# Mutating a minibinder against an Algoriphagus PIN domain-containing protein

The target is a PIN domain-containing protein from Algoriphagus.

Target sequence: MKIFFDVNVVLDIAIKRTKDPGIFNKLTFALESGKIKGYVTTGLIQTVSYFLLKYLDYNKTREILTIIVPMFHFLDGDEKDILNALRMDSKDIEDAIFYQISLSNQIDAIVTSDRDFLKLSNTYLPVLTPEELVRRLD

Starting binder sequence: MSEEDLAVLYLWAKRRAKLLHGGSLEDVKAAVKRLKGDDDISEEELDELVEEAREAYRRVMARQ

The two are predicted to dock like this:
């Protein structure tokens, strides 16, 4: 099962800032075992690194990125994905871009805790909370 | 610590040891100590923790 991981979920895995660590532990085991294949973009990792630098110093940020980046597969986007994202009724351009890249790459679901991103969910590409995804893996 | 907490500790220690260092048993042991955050843990206590965490990890991964 191919899962696209939103910025906030990657951050919660990387620095364990969630109030429900058990769910993110189960996602981490699912990634490690290969039960799910996790996907991100280079642009998503740039955003993750920006936020990590707000919490941590440069050296700690580099260590964390070195440890977590190999957990994921990387998707490419192109002009078509961006133009399709700009046609969406979404207030977050980055979320719309991730959504369109996921559609273009046959992603099975997106995992996010962002309430506005969750509103993009439909039958063609579900957008799930971490809790909803973990329930589907059981 | 729960079985899940121990397994997670070992998972991240293993990744840290492999990806930042040489991946030796010594590197895993150092990573466990760092991630546990107990600077005063004895060598004997650390050895017990590492073995307990490794066993928990194996059990959790077998259930996946």

All structures and effects described here are computed predictions, and none has been measured in a laboratory.

## Round 1: W12R and L19G

Both mutations fall in the binder's first helix. W12 lies against the target's I13, T28, I67, I68 and M71, while L19 touches target I67 and P70.

Predicted binding is greatly reduced, and the model cannot place the variant reliably. Arginine puts a charge in a mostly hydrophobic patch, while glycine removes a side chain and tends to loosen helices, so either could be responsible.

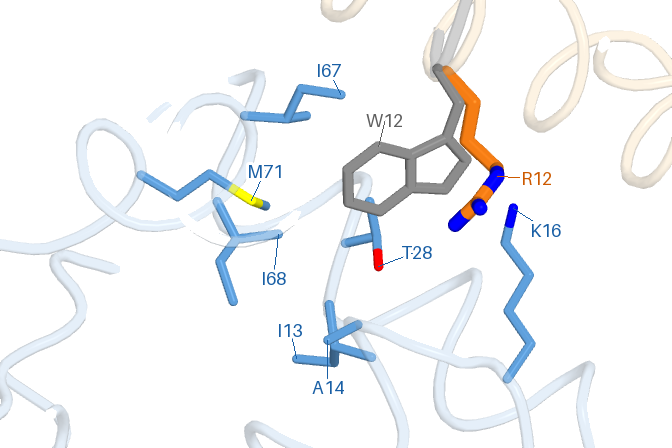
W12R overlaid on the earlier design's pose, with the old side chain in gray, the new one in orange, and target residues including I13, T28, I67 and M71 in blue. Each close-up shows one of several predicted models, with close polar atoms joined by dashes; the text follows the consensus of the predictions, so the two can differ.

## Round 2: W12R and R16L

W12R is now paired with R16L. In the starting design, R16 sits one turn beyond W12, forming a salt bridge with the target's E63 and touching its I67.

The pair is predicted to diminish binding. R12 hydrogen-bonds to the backbone of target I13 and A14 and still meets I67, but loses T28, I68 and M71. L16 touches target E63 and I67 without a salt bridge. The new hydrogen bonds apparently cannot make up for these losses.

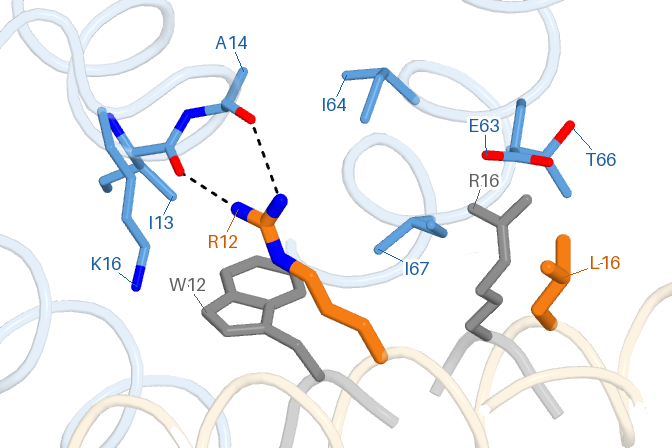
W12R and R16L with target residues including I13, A14, E63 and I67.

## Round 3: W12R and R58E

This round combines W12R with a charge reversal at R58, a residue in the binder's third helix that has no consistent contact with the target.

The variant is far less likely to bind, by the model, and finds no convincing position on the target. Losing the tryptophan is the likelier cause, although R58E could act indirectly through the binder's fold or net charge.

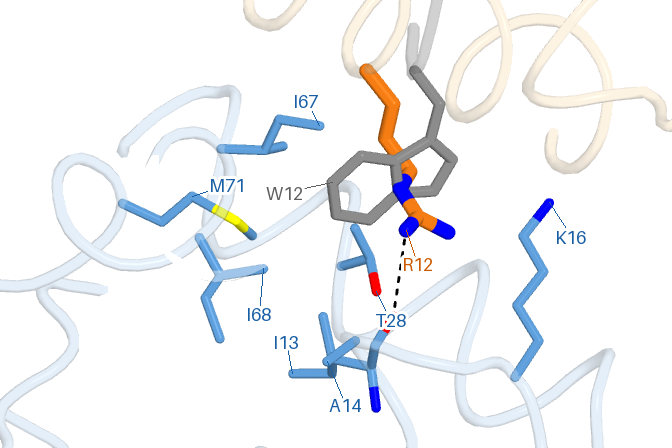
W12R near the target's I13, T28, I67, I68 and M71.

## Round 4: L19G and L20R

Two adjacent leucines in the first helix are replaced. L19 rests on the target's I67 and P70, and L20 on its E63, T66 and I67.

Predicted binding drops sharply. G19 only grazes target T66, and R20 makes no lasting contact despite the nearby acidic E63. Binder L11 also loses target T28 and F29, while binder K14 gains a salt bridge with target E32. This suggests that the helix shifts without the leucines anchoring its end.

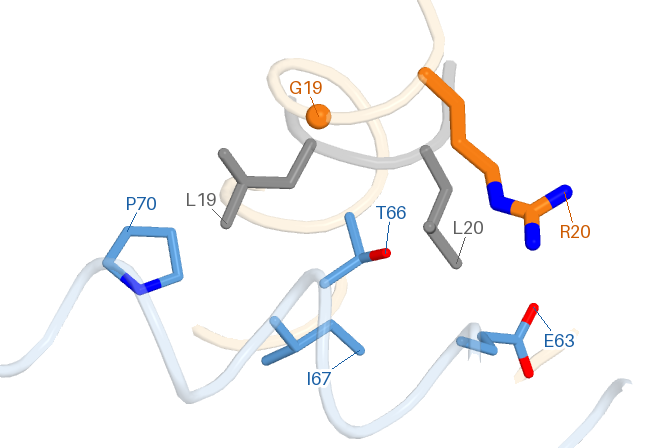
L20R and L19G beside the target's E63, T66, I67 and P70.

## Round 5: W12R and L20R

Arginine replaces both W12 and L20, which share contact with the target's I67 in the starting design.

The combination is predicted to be very harmful, and no dependable model of the complex emerges. It probably strips too much hydrophobic cover from around target I67, though the separate effects are unknown.

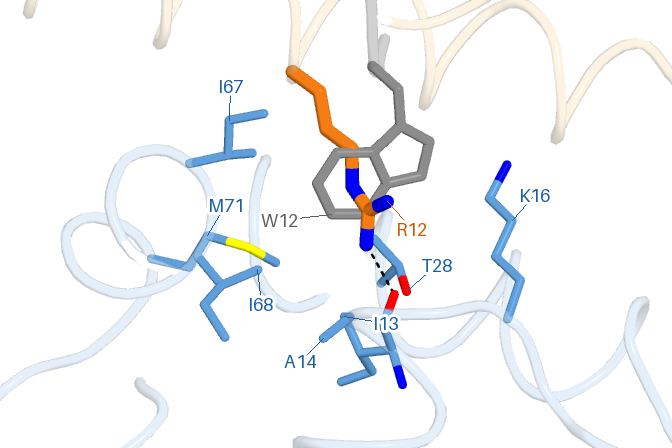
W12R among target residues including I13, T28, I67 and M71.

## Round 6: D5G and L11E

Early in the first helix, D5 just brushes the target's N25, whereas L11 lies across its T28, F29 and E32.

Predicted binding is much reduced, and the binder's placement becomes uncertain. Glutamate at position 11 would face the like-charged target E32 and be a poor partner for the F29 ring. Glycine may also weaken the helix. The starting design remains the best so far.

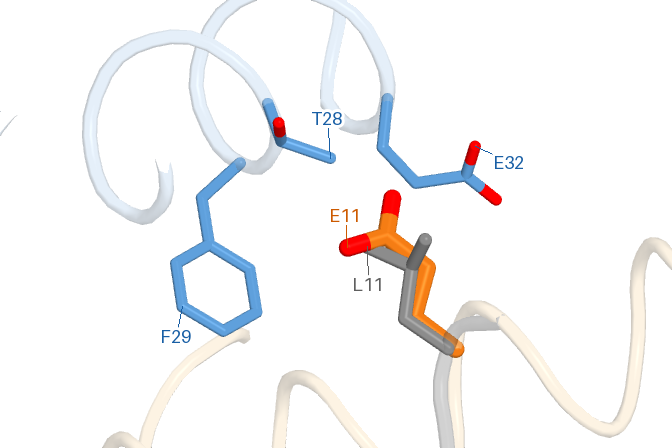
L11E overlaid on the earlier design's pose, next to the target's T28, F29 and E32.

## Round 7: L19H and Q64L

L19 contacts the target's I67 and P70. Q64, the binder's last residue, lies just beyond the third helix and touches target S33.

Predicted binding is improved, and both mutations enter the best design so far. H19 keeps target P70 and trades I67 for T66, while L64 adds target F29 to its S33 contact. Binder E4 gains a hydrogen bond with target N25, and binder R16 comes near the like-charged target K60. A polar ring may suit the threonine and proline, and leucine the phenylalanine, but the round does not separate the two.

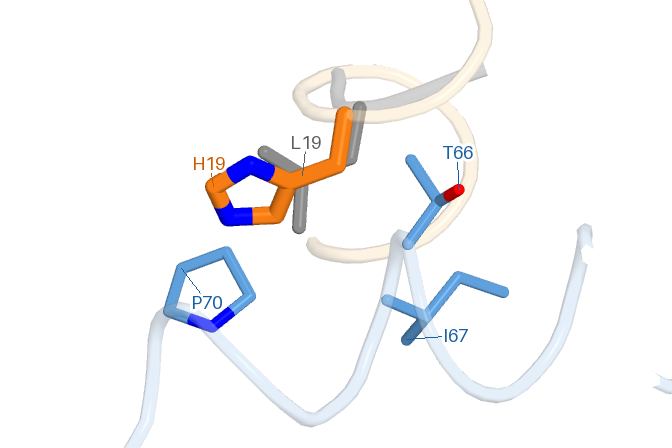
L19H with the target's T66, I67 and P70.

## Round 8: L11H and R16Q

In the new best design, L11 touches the target's T28, F29 and E32, and R16 still pairs with target E63 and leans on I67.

These mutations are predicted to diminish binding strongly. H11 retains the leucine's partners, while Q16 touches only I67. The lost salt bridge may matter more than any relief of repulsion from target K60, and histidine may be too polar for a site beside F29.

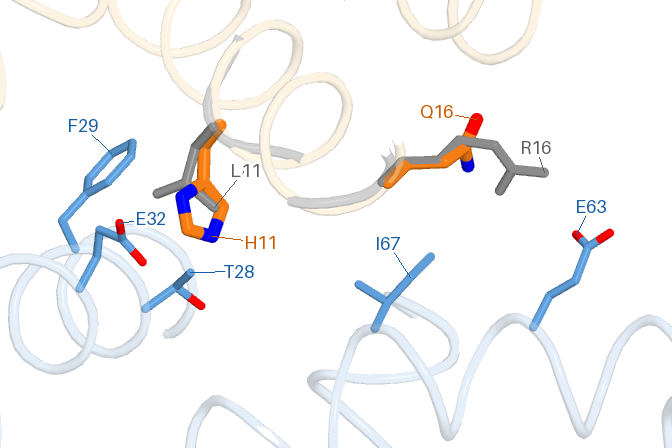
L11H and R16Q with the target's T28, F29, E32, E63 and I67.

## Round 9: E4F and V8Y

Aromatic residues replace two neighbors on one face of the first helix. E4 hydrogen-bonds to the target's N25, and V8 sits against its N25 and F29.

By the model, this variant is less likely to bind. F4 gives up the hydrogen bond and only skims target N25 and F29. Y8 keeps the valine's partners and extends to target K16 and T28. The wider reach may not offset the lost bond, or the ring may fit awkwardly.

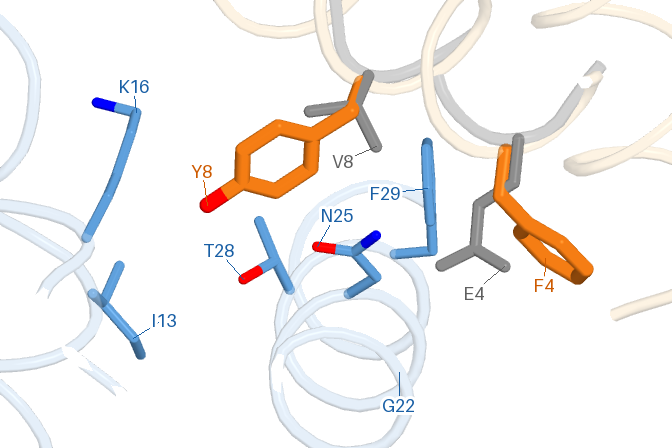
V8Y and E4F near target residues including K16, N25, T28 and F29.

## Round 10: K18E and H19L

K18, in the first helix, has no regular partner on the target. H19, which touches target T66 and P70, returns to the original leucine.

Predicted binding is reduced. L19 moves back from target T66 to I67 while keeping P70, and E18 stays clear of the target. This fits a preference for histidine at position 19, although the accompanying charge reversal could also contribute.

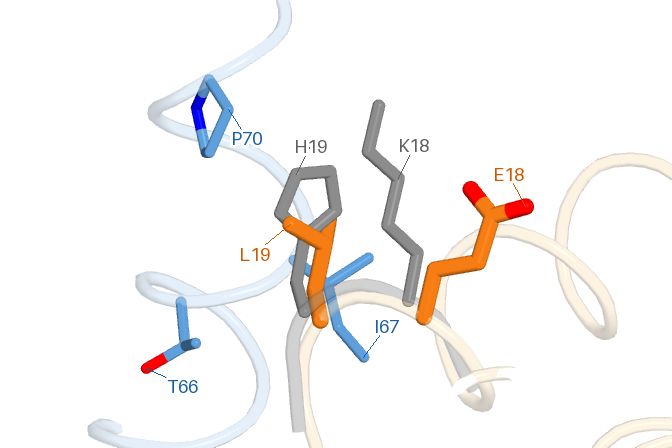
H19L and K18E shown with the target's T66, I67 and P70.

## Round 11: R16Y and L20E

Both positions face the same target helix. R16 forms its salt bridge with E63 and touches I67, while L20 covers E63, T66 and I67.

The model predicts a large loss of binding. Y16 spreads over target E63, T66 and I67, and E20 touches T66 and forms a salt bridge with target R62. Farther away, binder L11 loses target T28 and F29, and binder E4 loses its hydrogen bond. The new charge pair seems to come at the cost of a poorly seated helix.

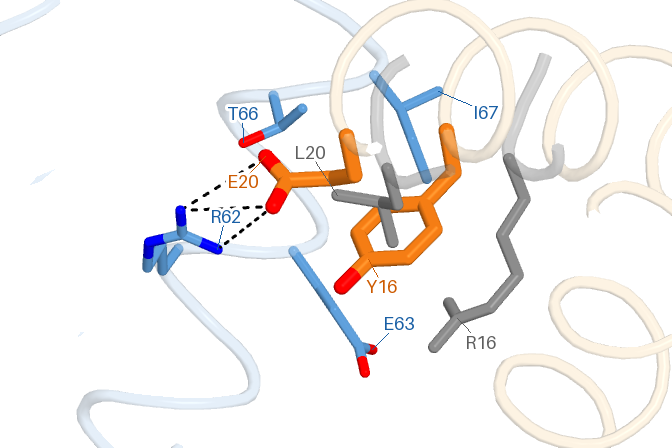
R16Y and L20E against the target's R62, E63, T66 and I67.

## Round 12: V8I and V60A

Two binder valines flank the target's F29: V8 from the first helix, where it also meets target N25, and V60 from the third.

Predicted binding is essentially unchanged, and neither mutation is carried forward. I8 adds a contact with target T28, and A60 still reaches F29. Both substitutions may be harmless, or a gain from one may cancel a loss from the other.

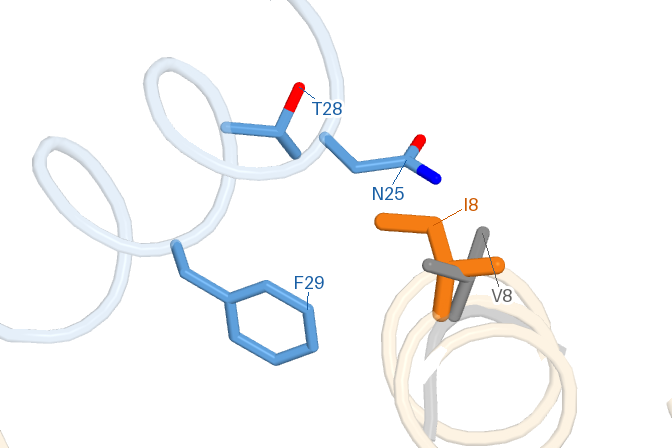
V8I beside the target's N25, T28 and F29.

## Round 13: W12E and R16I

In the best design so far, W12 touches the target's I13, K16, T28, I67, I68 and M71. R16 contacts target I67 and pairs with E63.

Together the mutations are predicted to be severely harmful, leaving no trustworthy bound arrangement. Glutamate is poorly suited to replace a broad ring among hydrophobic residues, and isoleucine cannot form the salt bridge, so both may contribute.

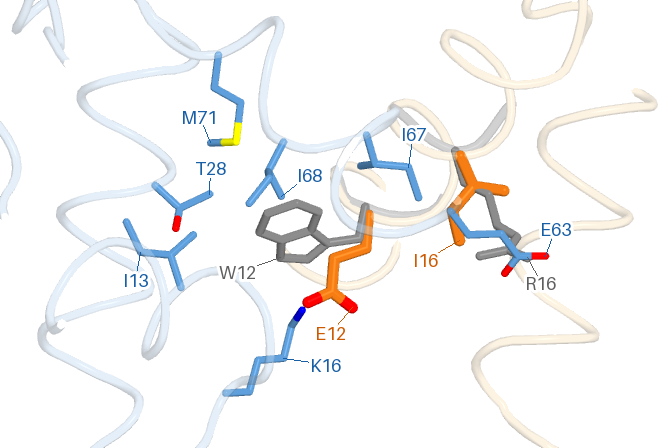
W12E and R16I overlaid on the earlier design's pose, with target residues including I13, E63, I67 and M71.

## Round 14: V8L and L64Q

V8 touches the target's N25 and F29. L64, which meets target F29 and S33, reverts to glutamine.

The pair is predicted to boost binding, giving a new best design so far. L8 adds target T28, and Q64 keeps both F29 and S33. Binder E4 gains contact with F29, while binder Y57 loses it and W12 leaves target K16. Leucine may fill the space better than valine and is more favorable in a helix. However, I8 reached the same residues without an overall gain, so contacts alone do not explain the result, and the reversion may share the credit.

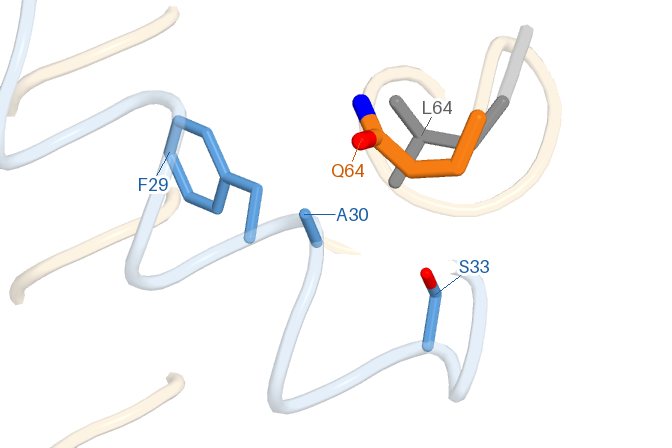
L64Q near the target's F29, A30 and S33.

## Round 15: L20V and R34S

L20 lies on the target's E63, T66 and I67. R34 reaches from the binder's second helix to form a salt bridge with that same E63.

Binding is predicted to weaken. V20 keeps the leucine's partners, but S34 no longer engages the target. The missing salt bridge is the most visible explanation, though the shorter valine may also fit less snugly.

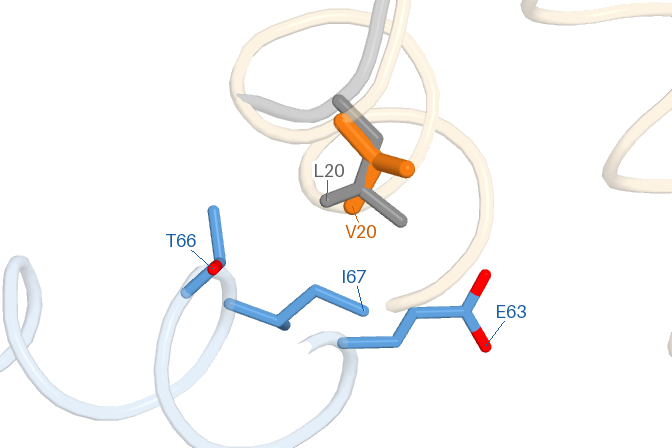
L20V against the target's E63, T66 and I67.

## Round 16: L8H and L20R

These leucines lie toward opposite ends of the first helix, L8 on the target's N25, T28 and F29, and L20 on its E63, T66 and I67.

The variant is much less likely to bind, according to the model. H8 loses target T28, and R20 again finds no stable partner. Binder W12 also slips away from target I13, T28 and M71 toward A14, suggesting that the flanking leucines help hold it in place.

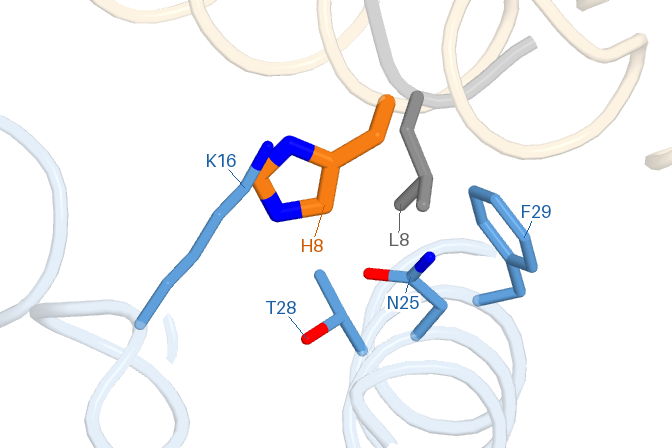
L8H with the target's K16, N25, T28 and F29.

## The resulting design

The best design overall comes from round 14 and differs from the start only by V8L and L19H. Its predicted binding is greatly improved, and the model is confident in its interface.

Final binder sequence: MSEEDLALLYLWAKRRAKHLHGGSLEDVKAAVKRLKGDDDISEEELDELVEEAREAYRRVMARQ

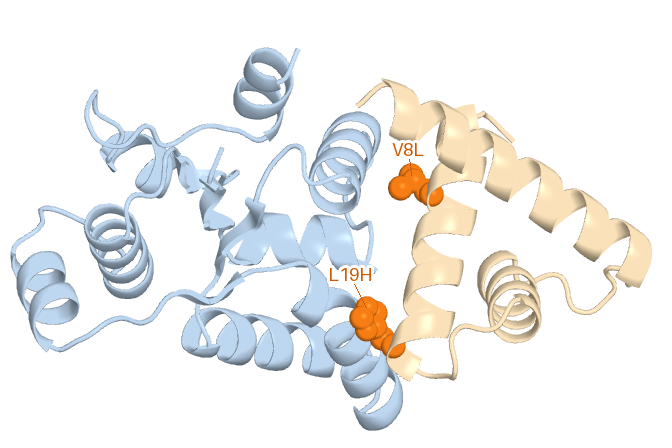
The whole final complex, with the target in pale blue, the binder in pale orange and the side chains that differ from the start as orange spheres.

## What the predictions favor

Because mutations were made in pairs, preferences at single positions are inferences. The predictions favor a first helix centered on W12, whose large ring covers the target's I13, T28, I67, I68 and M71. Aliphatic side chains flank it: L8 and L11 by target T28 and F29, and L20 over target T66 and I67. Histidine appears to suit position 19, against target T66 and P70.

Positive charges complement the acidic edges of this surface, with binder R15 paired to target E32 and binder R16 and R34 to target E63. Binder Y57, V60, M61 and Q64 complete the interface around target F29, E32 and S33, and position 64 does not need to be hydrophobic.

The changes to avoid are those seen only in variants with lower predicted binding: a charge at position 12 or 20, a polar residue at 11, tyrosine or histidine at 8, glycine at 19, and loss of either arginine that pairs with target E63.